The target is the cysteine metabolism repressor from Sedimentisphaera, shown here as a sequence that may be only one domain of the protein.

Target sequence: MKLTAKSRYGIRAAIELALRWQKGPVQIKIIAENENISLKYLEQLLTQMKSADLVQSIRGAKGGYYLTKSPDQITLYDIIRVIEGPIEPVECMSGMNICGDCERCAVKDISQYMSDMIADELKKHDLKTLAEKTLELRNAESEKANG

Starting binder, the first working design: GISFEELFDLELFALILGDPEAKEKKRKLIEEAKDPEKKEELIKDFVEAMREDFENDPEFGGDFTDEDIREIAKKEIERLEAQ

The predicted pose of the binder on its target:
């Protein structure tokens, strides 16, 4: 499994929505400006997250995007899996029997263990906590710039 | 605690385990983003990495032009520069 730039930007977009949880739909331009993400790239990421029901949208001039669940119910694992797909260290774990001997393969057992470890670690980091840390870091950076 | 940028890095797994080399690498990237000559090198490096990612995921990246990819890269390096 390889974490790509998509995961970074998807997580940043989700954090912007979490910061505005229950404050109404968030226009895509607001997310793009606050996180400095190109609008076209952000549209593609939000479409992917919407297809997986992490976000929803409301059309119209007062519309925008919002999280489908409370931020404390969404983890890094939930976001990364939507964006990157299943977290699998080797291809044979994707359900393709490439080697032809998966039932007797020690590599599959070690790879499943590593996949489980990675998933368990990612599940420890919820979006509410990440949003709070992000806000703390932004406030600290603003104080340095102004002071 | 883990900083916001550490959670977004490719080395997230290693940083969660407390790898000081990953933290120093990020600090050096921020310094390079502030140097005009190194900034352009970072943009080119990021463009190449993203082009590879989009080639490996054509359903997601198939509609992105080289201009689109460069804009994404520039915006990220500008974000680092502002830190």
């Amino acid at each position: 499994m390889k974490l790509t730039a998509k995961s970074r930007y998807g997580i940043r977009a989700a954090i912007e929505l979490a910061l505005r949880w229950q404050k109404g739909p968030v226009q895509i331009k607001i997310i793009a400006e606050n996180e400095n993400i190109s609008l076209k790239y952000l549209e593609q990421l939000l479409t992917q997250m919407k297809s997986a029901d992490l976000v929803q949208s409301i059309r119209g001039a007062k519309g925008g995007y919002y999280l489908t669940k409370s931020p404390d119910q969404i983890t890094l694992y939930d976001i990364i899996r939507v964006i990157e797909g299943p977290i699998e260290p080797v291809e044979c774990m994707s359900g393709m029997n490439i080697c032809g001997d998966c039932e007797r393969c020690a590599v599959k057992d070690i790879s499943q263990y590593m996949s489980d470890m990675i998933a368990d670690e990612l599940k420890k980091h919820d979006l509410k906590t990440l949003a709070e840390k992000t806000l703390e870091l932004r406030n600290a950076e603003s104080e340095k710039a102004n002071g | 605690g883990i900083s916001f940028e550490e959670l977004f890095d490719l080395e997230l797994f290693a940083l969660i385990l407390g790898d000081p080399e990953a933290k120093e690498k990020k600090r050096k990237l921020i310094e390079e983003a502030k140097d005009p000559e190194k900034k352009e090198e970072l943009i080119k490096d990021f463009v190449e990495a993203m082009r590879e990612d989009f080639e490996n995921d054509p359903e997601f990246g198939g509609d992105f032009t080289d201009e689109d990819i460069r804009e994404i890269a520039k915006k990220e390096i500008e974000r680092l520069e502002a830190q």

No binder in this document has been made or tested in a laboratory; the structures and the binding effects are all computed predictions.

### Variant 1: E52G/D68E/E76I

The binder's helix 3 receives E52G, while helix 5 receives D68E and E76I. What happens to predicted binding when all three mutations enter the starting design together?

Prediction: This variant is predicted to bind far worse, so the working design stays as it is. In that design, binder E76 forms salt bridges with the target's R8 and R12 and a hydrogen bond with target Y9, and binder D68 pairs with target K40. E52 has no lasting contact with the target. The variant's modelled complex is too uncertain to show what replaces these contacts. A likely factor is that isoleucine at 76 has no charge to offer two arginines, though the three mutations are not separated.

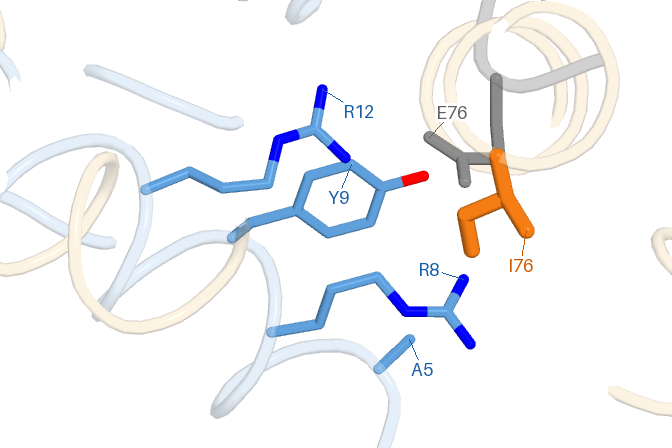
Close-up of E76I, with the variant laid onto the earlier design's pose: old side chain gray, new one orange, and target residues A5, R8, Y9 and R12 blue. Dashes in these pictures mark polar contacts in a single prediction; the text follows the consensus of the predictions, so the two can differ.

### Variant 2: F46Y/K75E/R79D

F46Y lies in helix 3 of the binder, and K75E and R79D lie in helix 5. Two positive side chains become negative. How does the variant compare with the starting design?

Prediction: Predicted binding is greatly reduced, and none of the three mutations is kept. Before the change, binder F46 lies against target Y9. Binder K75 rests on the target's N36 and S38, and its backbone hydrogen-bonds to N36. Binder R79 packs on target R12 despite their matching charges. On charge alone, R79D might look helpful beside R12, yet the variant fares badly. No dependable arrangement emerges for the new side chains, so the contacts do not say which mutation does the harm.

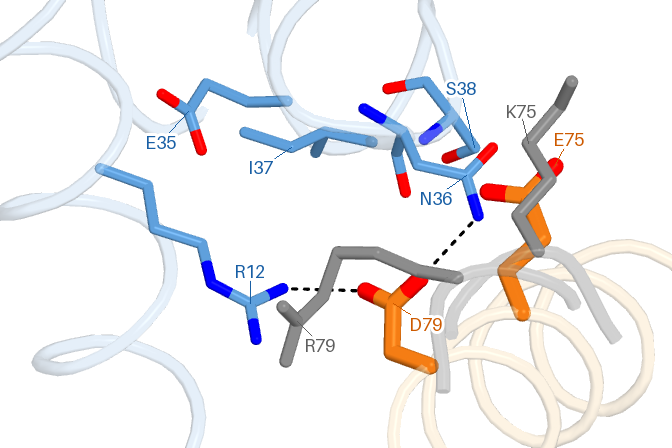
Close-up of K75E and R79D, with target residues R12, E35, N36, I37 and S38.

### Variant 3: M50I/F64I/E78R

Here M50I changes helix 3, F64I changes a loop, and E78R changes helix 5 of the binder. Does the starting design gain or lose?

Prediction: It loses heavily: the variant is predicted to bind far worse, and the working design is unchanged. Binder F64 covers the target's K40, Y41 and Q44, and binder M50 also packs on Y41. E78 has only a slight contact with target N36. The model of the variant is too unsure to trace new contacts. Isoleucine is smaller than phenylalanine and not aromatic, so F64I probably covers this patch less well, but its share of the loss cannot be isolated.

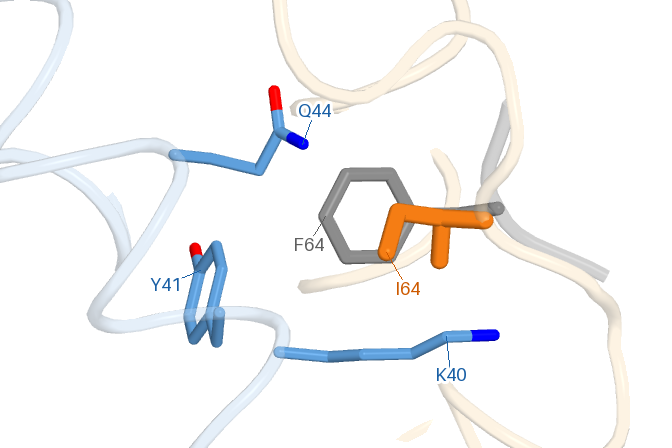
Close-up of F64I, with target residues K40, Y41 and Q44.

### Variant 4: E6P/L17Y/K75M

E6P falls in a loop near the start of the binder, L17Y in helix 1 and K75M in helix 5. What is the predicted effect on the starting design?

Prediction: Predicted binding is improved, and all three mutations carry forward into a new working design. L17 has no lasting contact with the target, whereas Y17 hydrogen-bonds to the target's E121 and H125 and packs on H125. M75 keeps the backbone hydrogen bond to target N36 and the packing on N36 and S38, and adds I37. Position 6 touches nothing steadily before or after. Elsewhere, binder F8 moves from target R8 to L122, D9 now packs on R8, and L12 reaches I11. Tyrosine's ability to pack and hydrogen-bond at once may help, but the gain belongs to the set.

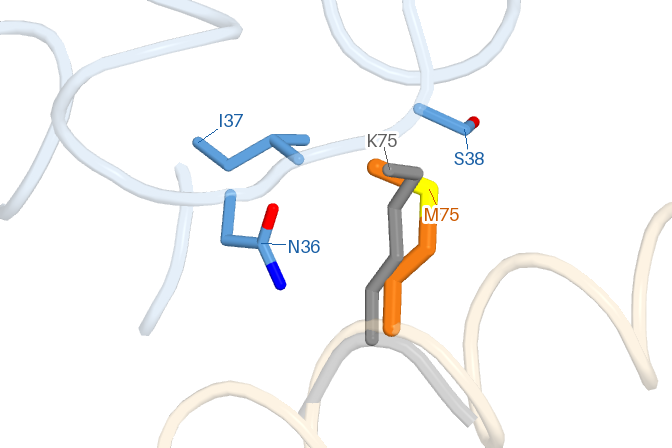
Close-up of K75M, with target residues N36, I37 and S38.

### Variant 5: F8L/L15Q/I16Q

The loop mutation F8L joins L15Q and I16Q, both in helix 1 of the binder. Two greasy residues become polar. How does the new working design respond?

Prediction: The variant is predicted to bind far worse and is dropped. Binder F8 loses its packing on the target's L3 and L122, and L8 only grazes T4 and A5. L15 packs on target K133, but Q15 has no lasting contact. I16 gives up its packing on L130 and its backbone hydrogen bond to K133, leaving Q16 with a faint touch on H125. The whole binder also shifts, and new contacts from F13 to L122 and from E76 to R8 do not make up for this. Polar glutamine is probably a poor match for the greasy part of this surface.

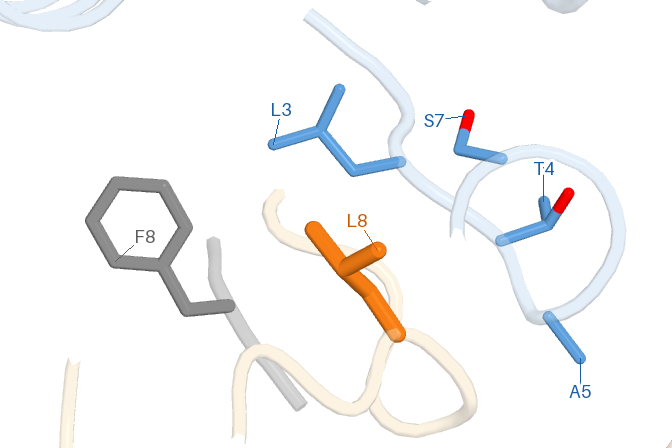
Close-up of F8L, with the old binder laid onto the new pose and target residues L3, T4, A5 and S7.

### Variant 6: F60Y/D68W/M75A

F60Y sits in helix 4, with D68W and M75A in helix 5. One mutation only adds a hydroxyl, one swaps an acid for a large aromatic, and one trims a side chain. What follows?

Prediction: Together they are predicted to diminish binding by a wide margin, and the working design stands. Its F60 packs on the target's K6, Y41, Q44 and L45, with a backbone hydrogen bond to Q44. D68 forms a salt bridge with K40, and M75 lies across N36, I37 and S38. The variant's placement is too doubtful to compare contacts. Tryptophan cannot supply the negative charge that D68 offers K40, which may be part of the problem.

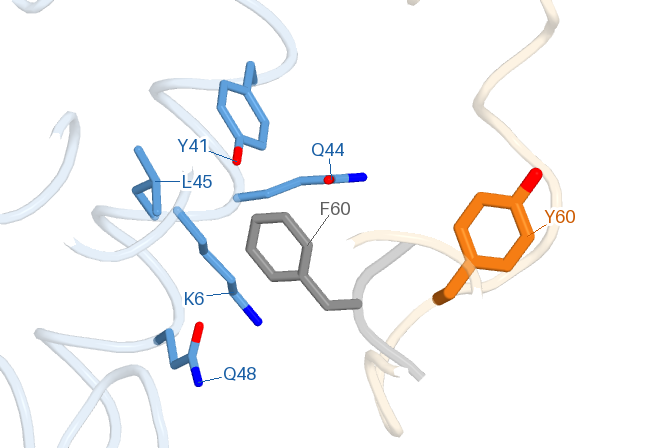
Close-up of F60Y, with target residues K6, Y41, Q44, L45 and Q48.

### Variant 7: F4L/F60K

Two phenylalanines change: F4L in a loop near the binder's start, and F60K in helix 4. Can the working design absorb both?

Prediction: Apparently not, since predicted binding is far worse and neither mutation is kept. Binder F4 packs on the target's I118 and E121, while F60 covers K6, Y41, Q44 and L45. The model gives no reliable view of L4 or K60 against the target. F60K brings a positive charge to a site beside target K6, so repulsion is a plausible contributor, though F4L changes at the same time.

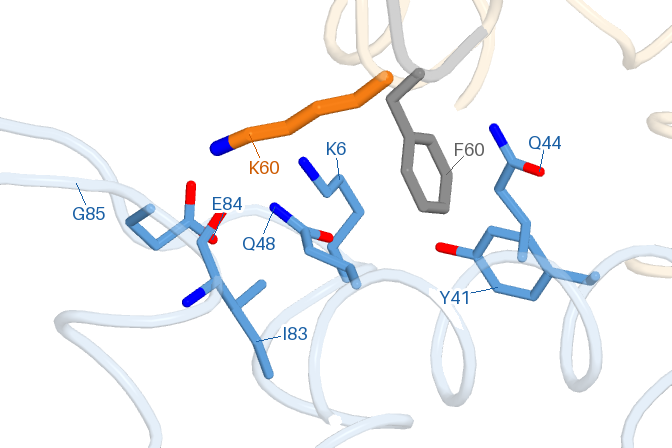
Close-up of F60K, with the variant laid onto the earlier design's pose and target residues K6, Y41, Q44, Q48, I83, E84 and G85.

### Variant 8: I16L/F54L/D68Y

I16L is in helix 1, F54L in helix 3 and D68Y in helix 5. The first merely rearranges a greasy side chain. Is the full set better or worse than the working design?

Prediction: It is predicted to bind much worse, and the working design does not change. Binder I16 packs on the target's H125 and L130 and makes a backbone hydrogen bond to K133. F54 packs on Y41, and D68 pairs with K40. What becomes of these contacts cannot be read from so uncertain a model. Leucine lacks the aromatic ring that F54 sets against Y41, which may matter, but the blame could lie with any of the three.

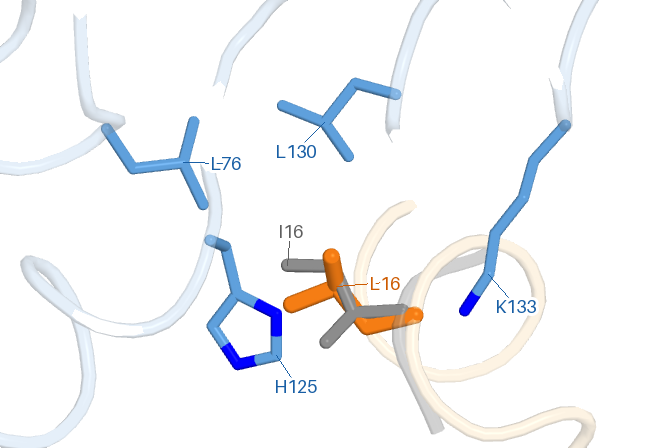
Close-up of I16L, with target residues L76, H125, L130 and K133.

### Variant 9: L12V/D53N/I72L

These are gentle substitutions by size: L12V in helix 1, D53N in helix 3 and I72L in helix 5. Do they leave predicted binding alone?

Prediction: No, predicted binding is strongly reduced, and the variant is set aside. In the working design, L12 packs on the target's I11 and L76, I72 packs on Y9 and Y41, and D53 packs on T4 while forming a salt bridge with K2. Asparagine has no charge for that bridge, a possible part of the loss. Even so, the modest changes do not explain so large a drop, and the variant's own contacts are not defined.

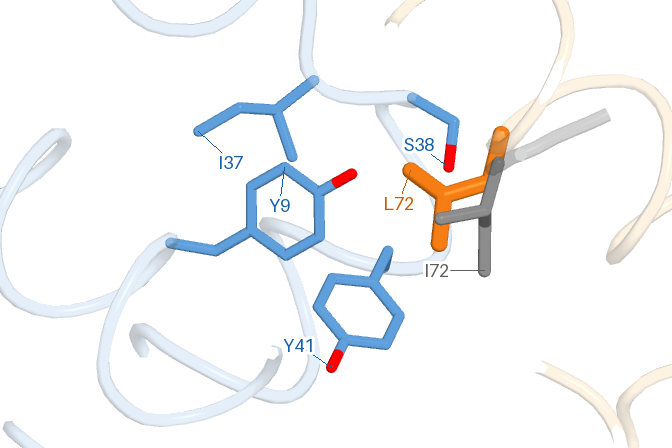
Close-up of I72L, with target residues Y9, I37, S38 and Y41.

### Variant 10: K39R/F46H

Both mutations are in helix 3 of the binder. K39R keeps a positive charge, and F46H exchanges one aromatic ring for a more polar one. How does the pair perform?

Prediction: The pair is predicted to boost binding, and both mutations join the working design. F46 packs on the target's R8 and Y9; H46 gives up R8 but keeps Y9 and adds a hydrogen bond to it. R39, like K39, has no lasting contact with the target. Binder D53 trades its salt bridge with K2 for a hydrogen bond to the backbone of A5, while E76 loses its hydrogen bond to Y9. Histidine is both aromatic and polar, which probably suits a tyrosine neighbor, though K39R is not tested apart from it.

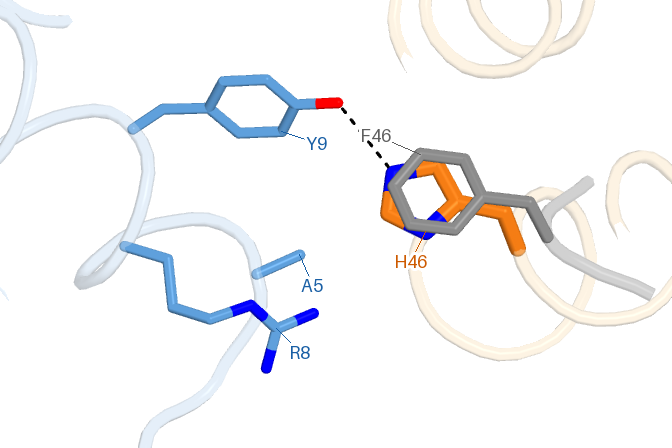
Close-up of F46H, with target residues A5, R8 and Y9.

### Variant 11: F4R/M50K/E78L

F4R alters the binder's first loop, M50K helix 3 and E78L helix 5. Two greasy residues become positive, and an acid becomes greasy. What does the model expect?

Prediction: It expects far worse binding, so the working design is kept. There, F4 packs on the target's E121, M50 packs on Y41, and E78 makes only passing contact with N36. No trustworthy interface remains to be examined. F4R might seem well matched to the negative E121, but it does not rescue the set. M50K replaces a greasy contact on an aromatic residue with a charged side chain, a possible source of the loss.

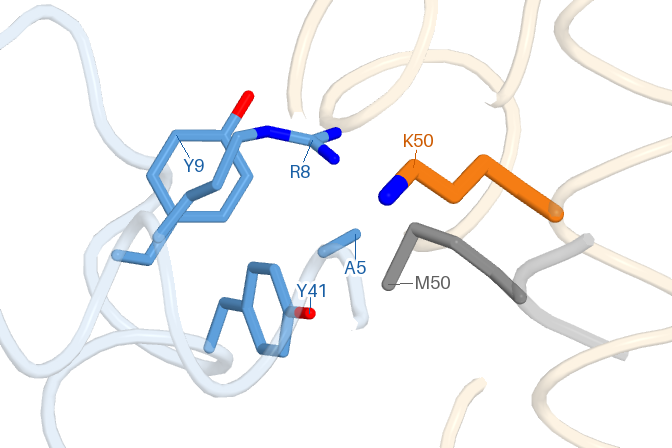
Close-up of M50K, with target residues A5, R8, Y9 and Y41.

### Variant 12: L10P/P20E/K74R

None of these positions touches the target steadily in the working design: L10P is in helix 1, P20E in helix 2 and K74R in helix 5. Can they still alter the prediction?

Prediction: Yes, the variant is predicted to bind better, and its three mutations are carried forward. The new residues make no lasting contact with the target either. The differences appear elsewhere: binder L7 gains packing on the target's L3, L15 reaches L130, and I16 swaps L130 for L76, while E76 no longer packs on Y9. These small exchanges do not clearly explain the improvement, and no single mutation can be credited.

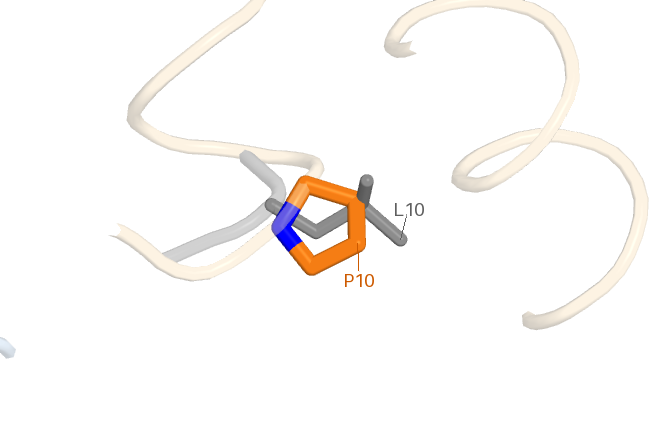
Close-up of L10P, where no target residue is close enough to be drawn.

### Variant 13: P6E/Y17L

P6E in the loop and Y17L in helix 1 return two positions to their starting residues. Does the working design still need the newer ones?

Prediction: The model suggests that it does, as the variant is predicted to bind worse and the reversions are not adopted. Y17 hydrogen-bonds to the target's E121 and packs on H125, while L17 has no steady contact. P6 only brushes M1 and K2, and E6 loses even that. Binder I2 also leaves M117, L7 loses its backbone hydrogen bond with L3, and D53 loses one to the backbone of K6; R79 gains packing on E35. Leucine cannot hydrogen-bond through its side chain, which fits the loss at 17, although P6E may contribute.

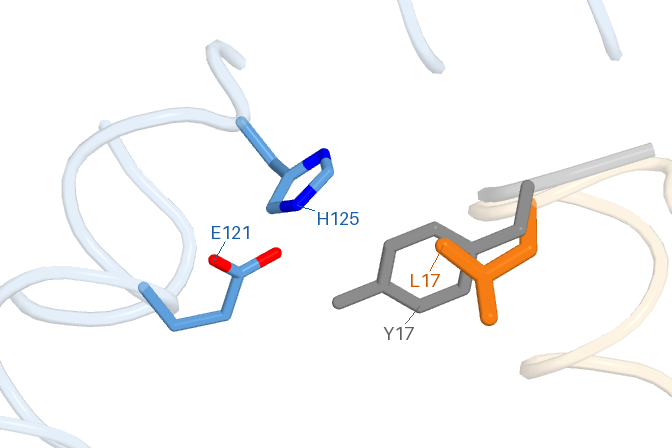
Close-up of Y17L, with target residues E121 and H125.

### Variant 14: D53G/F54L/E76R

D53G and F54L are neighbors in helix 3, and E76R reverses a charge in helix 5. Where does this leave predicted binding?

Prediction: It leaves it far worse, and the working design is retained. Binder D53 packs on the target's T4 and hydrogen-bonds to the backbone of A5 and K6, F54 packs on Y41, and E76 has a salt bridge with R12. The model cannot settle on a clear set of replacements. E76R would set a positive charge near the positive R12, so repulsion is a reasonable suspect, alongside the two other changes.

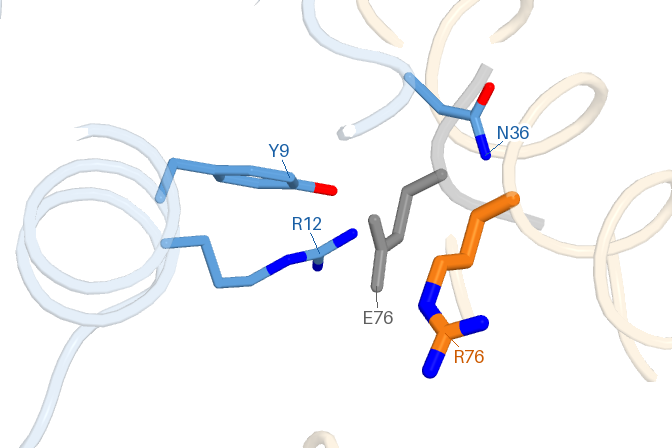
Close-up of E76R, with target residues Y9, R12 and N36.

### Variant 15: F64M/R79F

F64M, in a loop, keeps a greasy side chain but loses the ring. R79F, in helix 5, removes a positive charge near the target's R12. Do these mutations help?

Prediction: They do not; the variant is predicted to bind far worse and goes no further. M64 still packs on the target's K40 and Y41 but loses Q44. F79 still packs on R12 and N36, now without the like charge. Binder H46 loses its packing on Y9, F60 its backbone hydrogen bond to Q44, and D53 its hydrogen bond to the backbone of K6. In return, D63 bonds to Q44, and E76 bonds to and packs on Y9. Methionine's lack of a ring may weaken the patch, but so many surviving contacts leave the size of the drop unexplained.

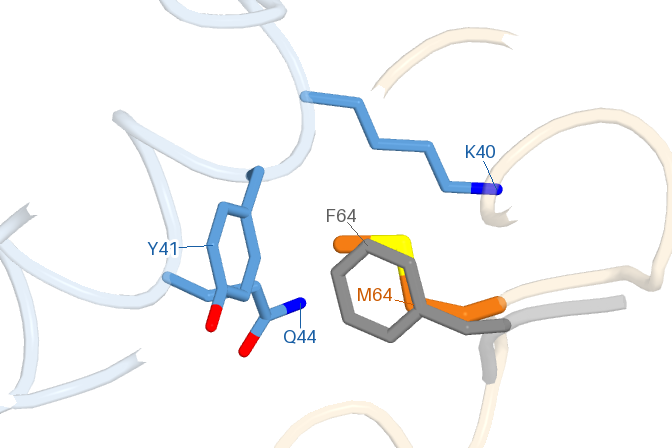
Close-up of F64M, with target residues K40, Y41 and Q44.

### Variant 16: L7V/D57Q

Both mutations are in binder loops. L7V shortens a greasy side chain, and D57Q replaces an acid with its neutral, polar relative. What changes?

Prediction: Very little: predicted binding is essentially unchanged, and the working design keeps L7 and D57. V7 still packs on the target's L3 and shares backbone hydrogen bonds with M1 and L3, but no longer packs on M1. D57 has a salt bridge with K6; Q57 has a hydrogen bond to K6 instead, plus one to the backbone of I83. The likely reading is that the new polar contacts offset the lost charge pairing.

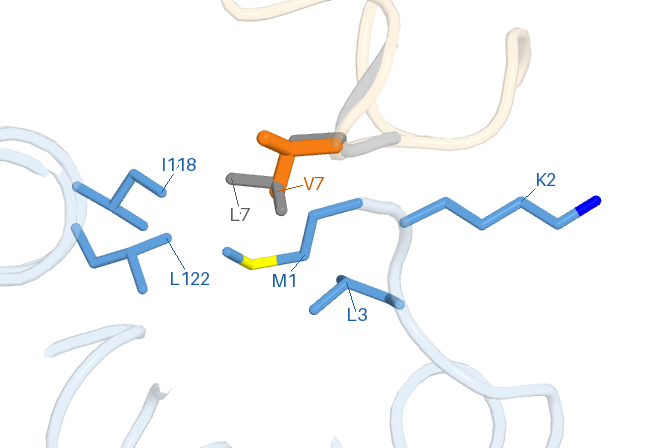
Close-up of L7V, with target residues M1, K2, L3, I118 and L122.

### Variant 17: I72V/E76Q/R79A

All three mutations lie in helix 5 of the binder: I72V and R79A shorten side chains, and E76Q removes a charge. Is the helix tolerant of them?

Prediction: Not in this combination, which is predicted to diminish binding severely and is rejected. V72 still packs on the target's Y9 and Y41. Q76 swaps the salt bridge with R12 for a hydrogen bond, packs on Y9, and bonds to the backbone of E35 and N36. A79 keeps N36 but loses R12. Farther away, binder F4 leaves E121, and L7 and F8 leave L3. Losing the negative charge facing R12 may outweigh Q76's extra hydrogen bonds, but the shares of the three are unknown.

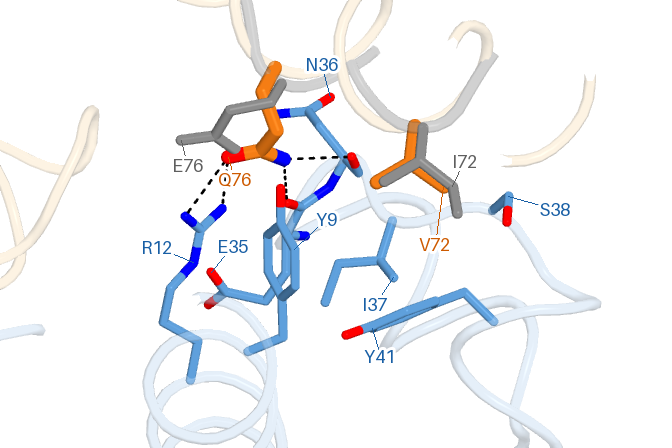
Close-up of E76Q and I72V, with target residues Y9, R12, E35, N36, I37, S38 and Y41.

### Variant 18: L15K/T65S/R79L

L15K adds a positive charge in helix 1, T65S trims a loop residue, and R79L removes a positive charge in helix 5. What is the net effect?

Prediction: The net effect is a large drop in predicted binding, and the working design remains in place. Binder L15 packs on the target's L130 and K133, R79 packs on R12 and N36, and T65 has no lasting contact. The predicted complex is too vague to show their successors at work. L15K would bring one lysine close to another, K133, so repulsion may contribute, but R79L could matter as well.

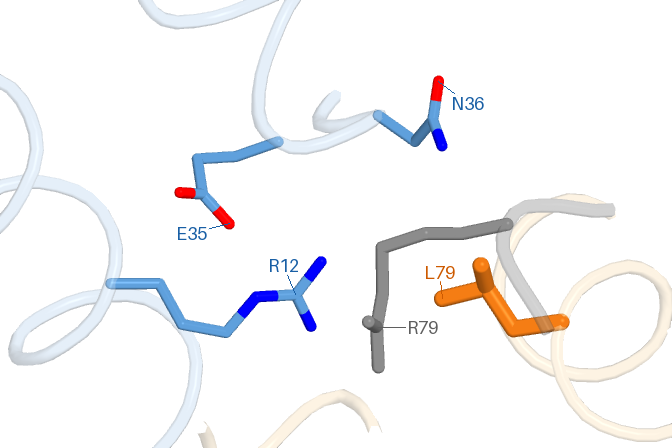
Close-up of R79L, with target residues R12, E35 and N36.

### Variant 19: L12F/M50Y/D53T

L12F enlarges a greasy residue in helix 1, while M50Y and D53T alter helix 3. Does the added aromatic character improve the working design?

Prediction: Overall it does not, for the variant is predicted to bind far worse and the working design is kept. F12 holds on to the target's I11 and adds R8. However, Y50 leaves Y9 and Y41 for A5, and T53 is left with a slight touch on K6 in place of D53's packing on T4 and its hydrogen bonds to the backbone of A5 and K6. The binder shifts, and I2, F4 and L7 lose contacts with M117, E121 and L3. Tyrosine's different size and polarity may suit the M50 site poorly, though the mutations act together.

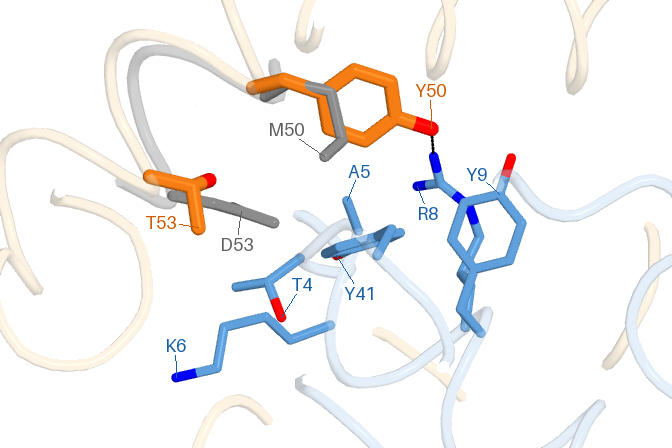
Close-up of M50Y and D53T, with target residues T4, A5, K6, R8, Y9 and Y41.

### The best design

The best design overall is the one produced by variant 12. It combines E6P, L10P, L17Y, P20E, K39R, F46H, K74R and K75M, and is predicted to bind far better than the starting design.

Final binder: GISFEPLFDPELFALIYGDEEAKEKKRKLIEEAKDPEKREELIKDHVEAMREDFENDPEFGGDFTDEDIREIARMEIERLEAQ

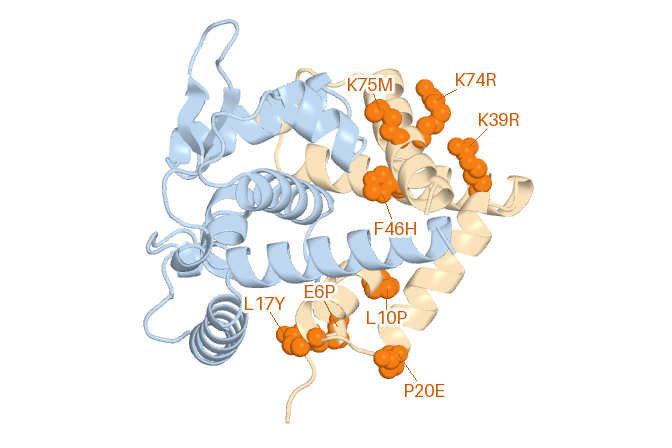
The whole final complex, with the target pale blue, the binder pale orange, and the side chains that differ from the start as orange spheres.

### What this target wants from a binder

The predictions favor a binder that sets phenylalanines at 54, 60 and 64 against the target patch around Y41, with D68 supplying a negative charge to K40. Near target Y9 and R12, they favor histidine at 46, methionine at 50, isoleucine at 72 and an acid at 76. D53 seems worth keeping beside T4, A5 and K6. Greasy side chains suit 8, 12, 15 and 16, which meet L3, I11, L122, L130 and their neighbors. F4 is best left in place near I118 and E121, tyrosine suits 17 beside E121 and H125, and methionine suits 75 along N36 to S38.

Some positions are more forgiving: L7V and D57Q together leave the prediction level. R79 is a puzzle, since it sits near the like-charged R12, yet every variant that replaces it fares far worse, always with other mutations present.

What to avoid, on these predictions, is new positive charge near K6, R12 or K133, polar glutamine at 15 and 16, and the loss of negative charge at 68 or 76. Every variant combines mutations, so these preferences are inferences about single positions, not isolated effects. The gain from L10P/P20E/K74R is a further caution: residues that never touch the target can accompany a better prediction for reasons the contacts do not reveal.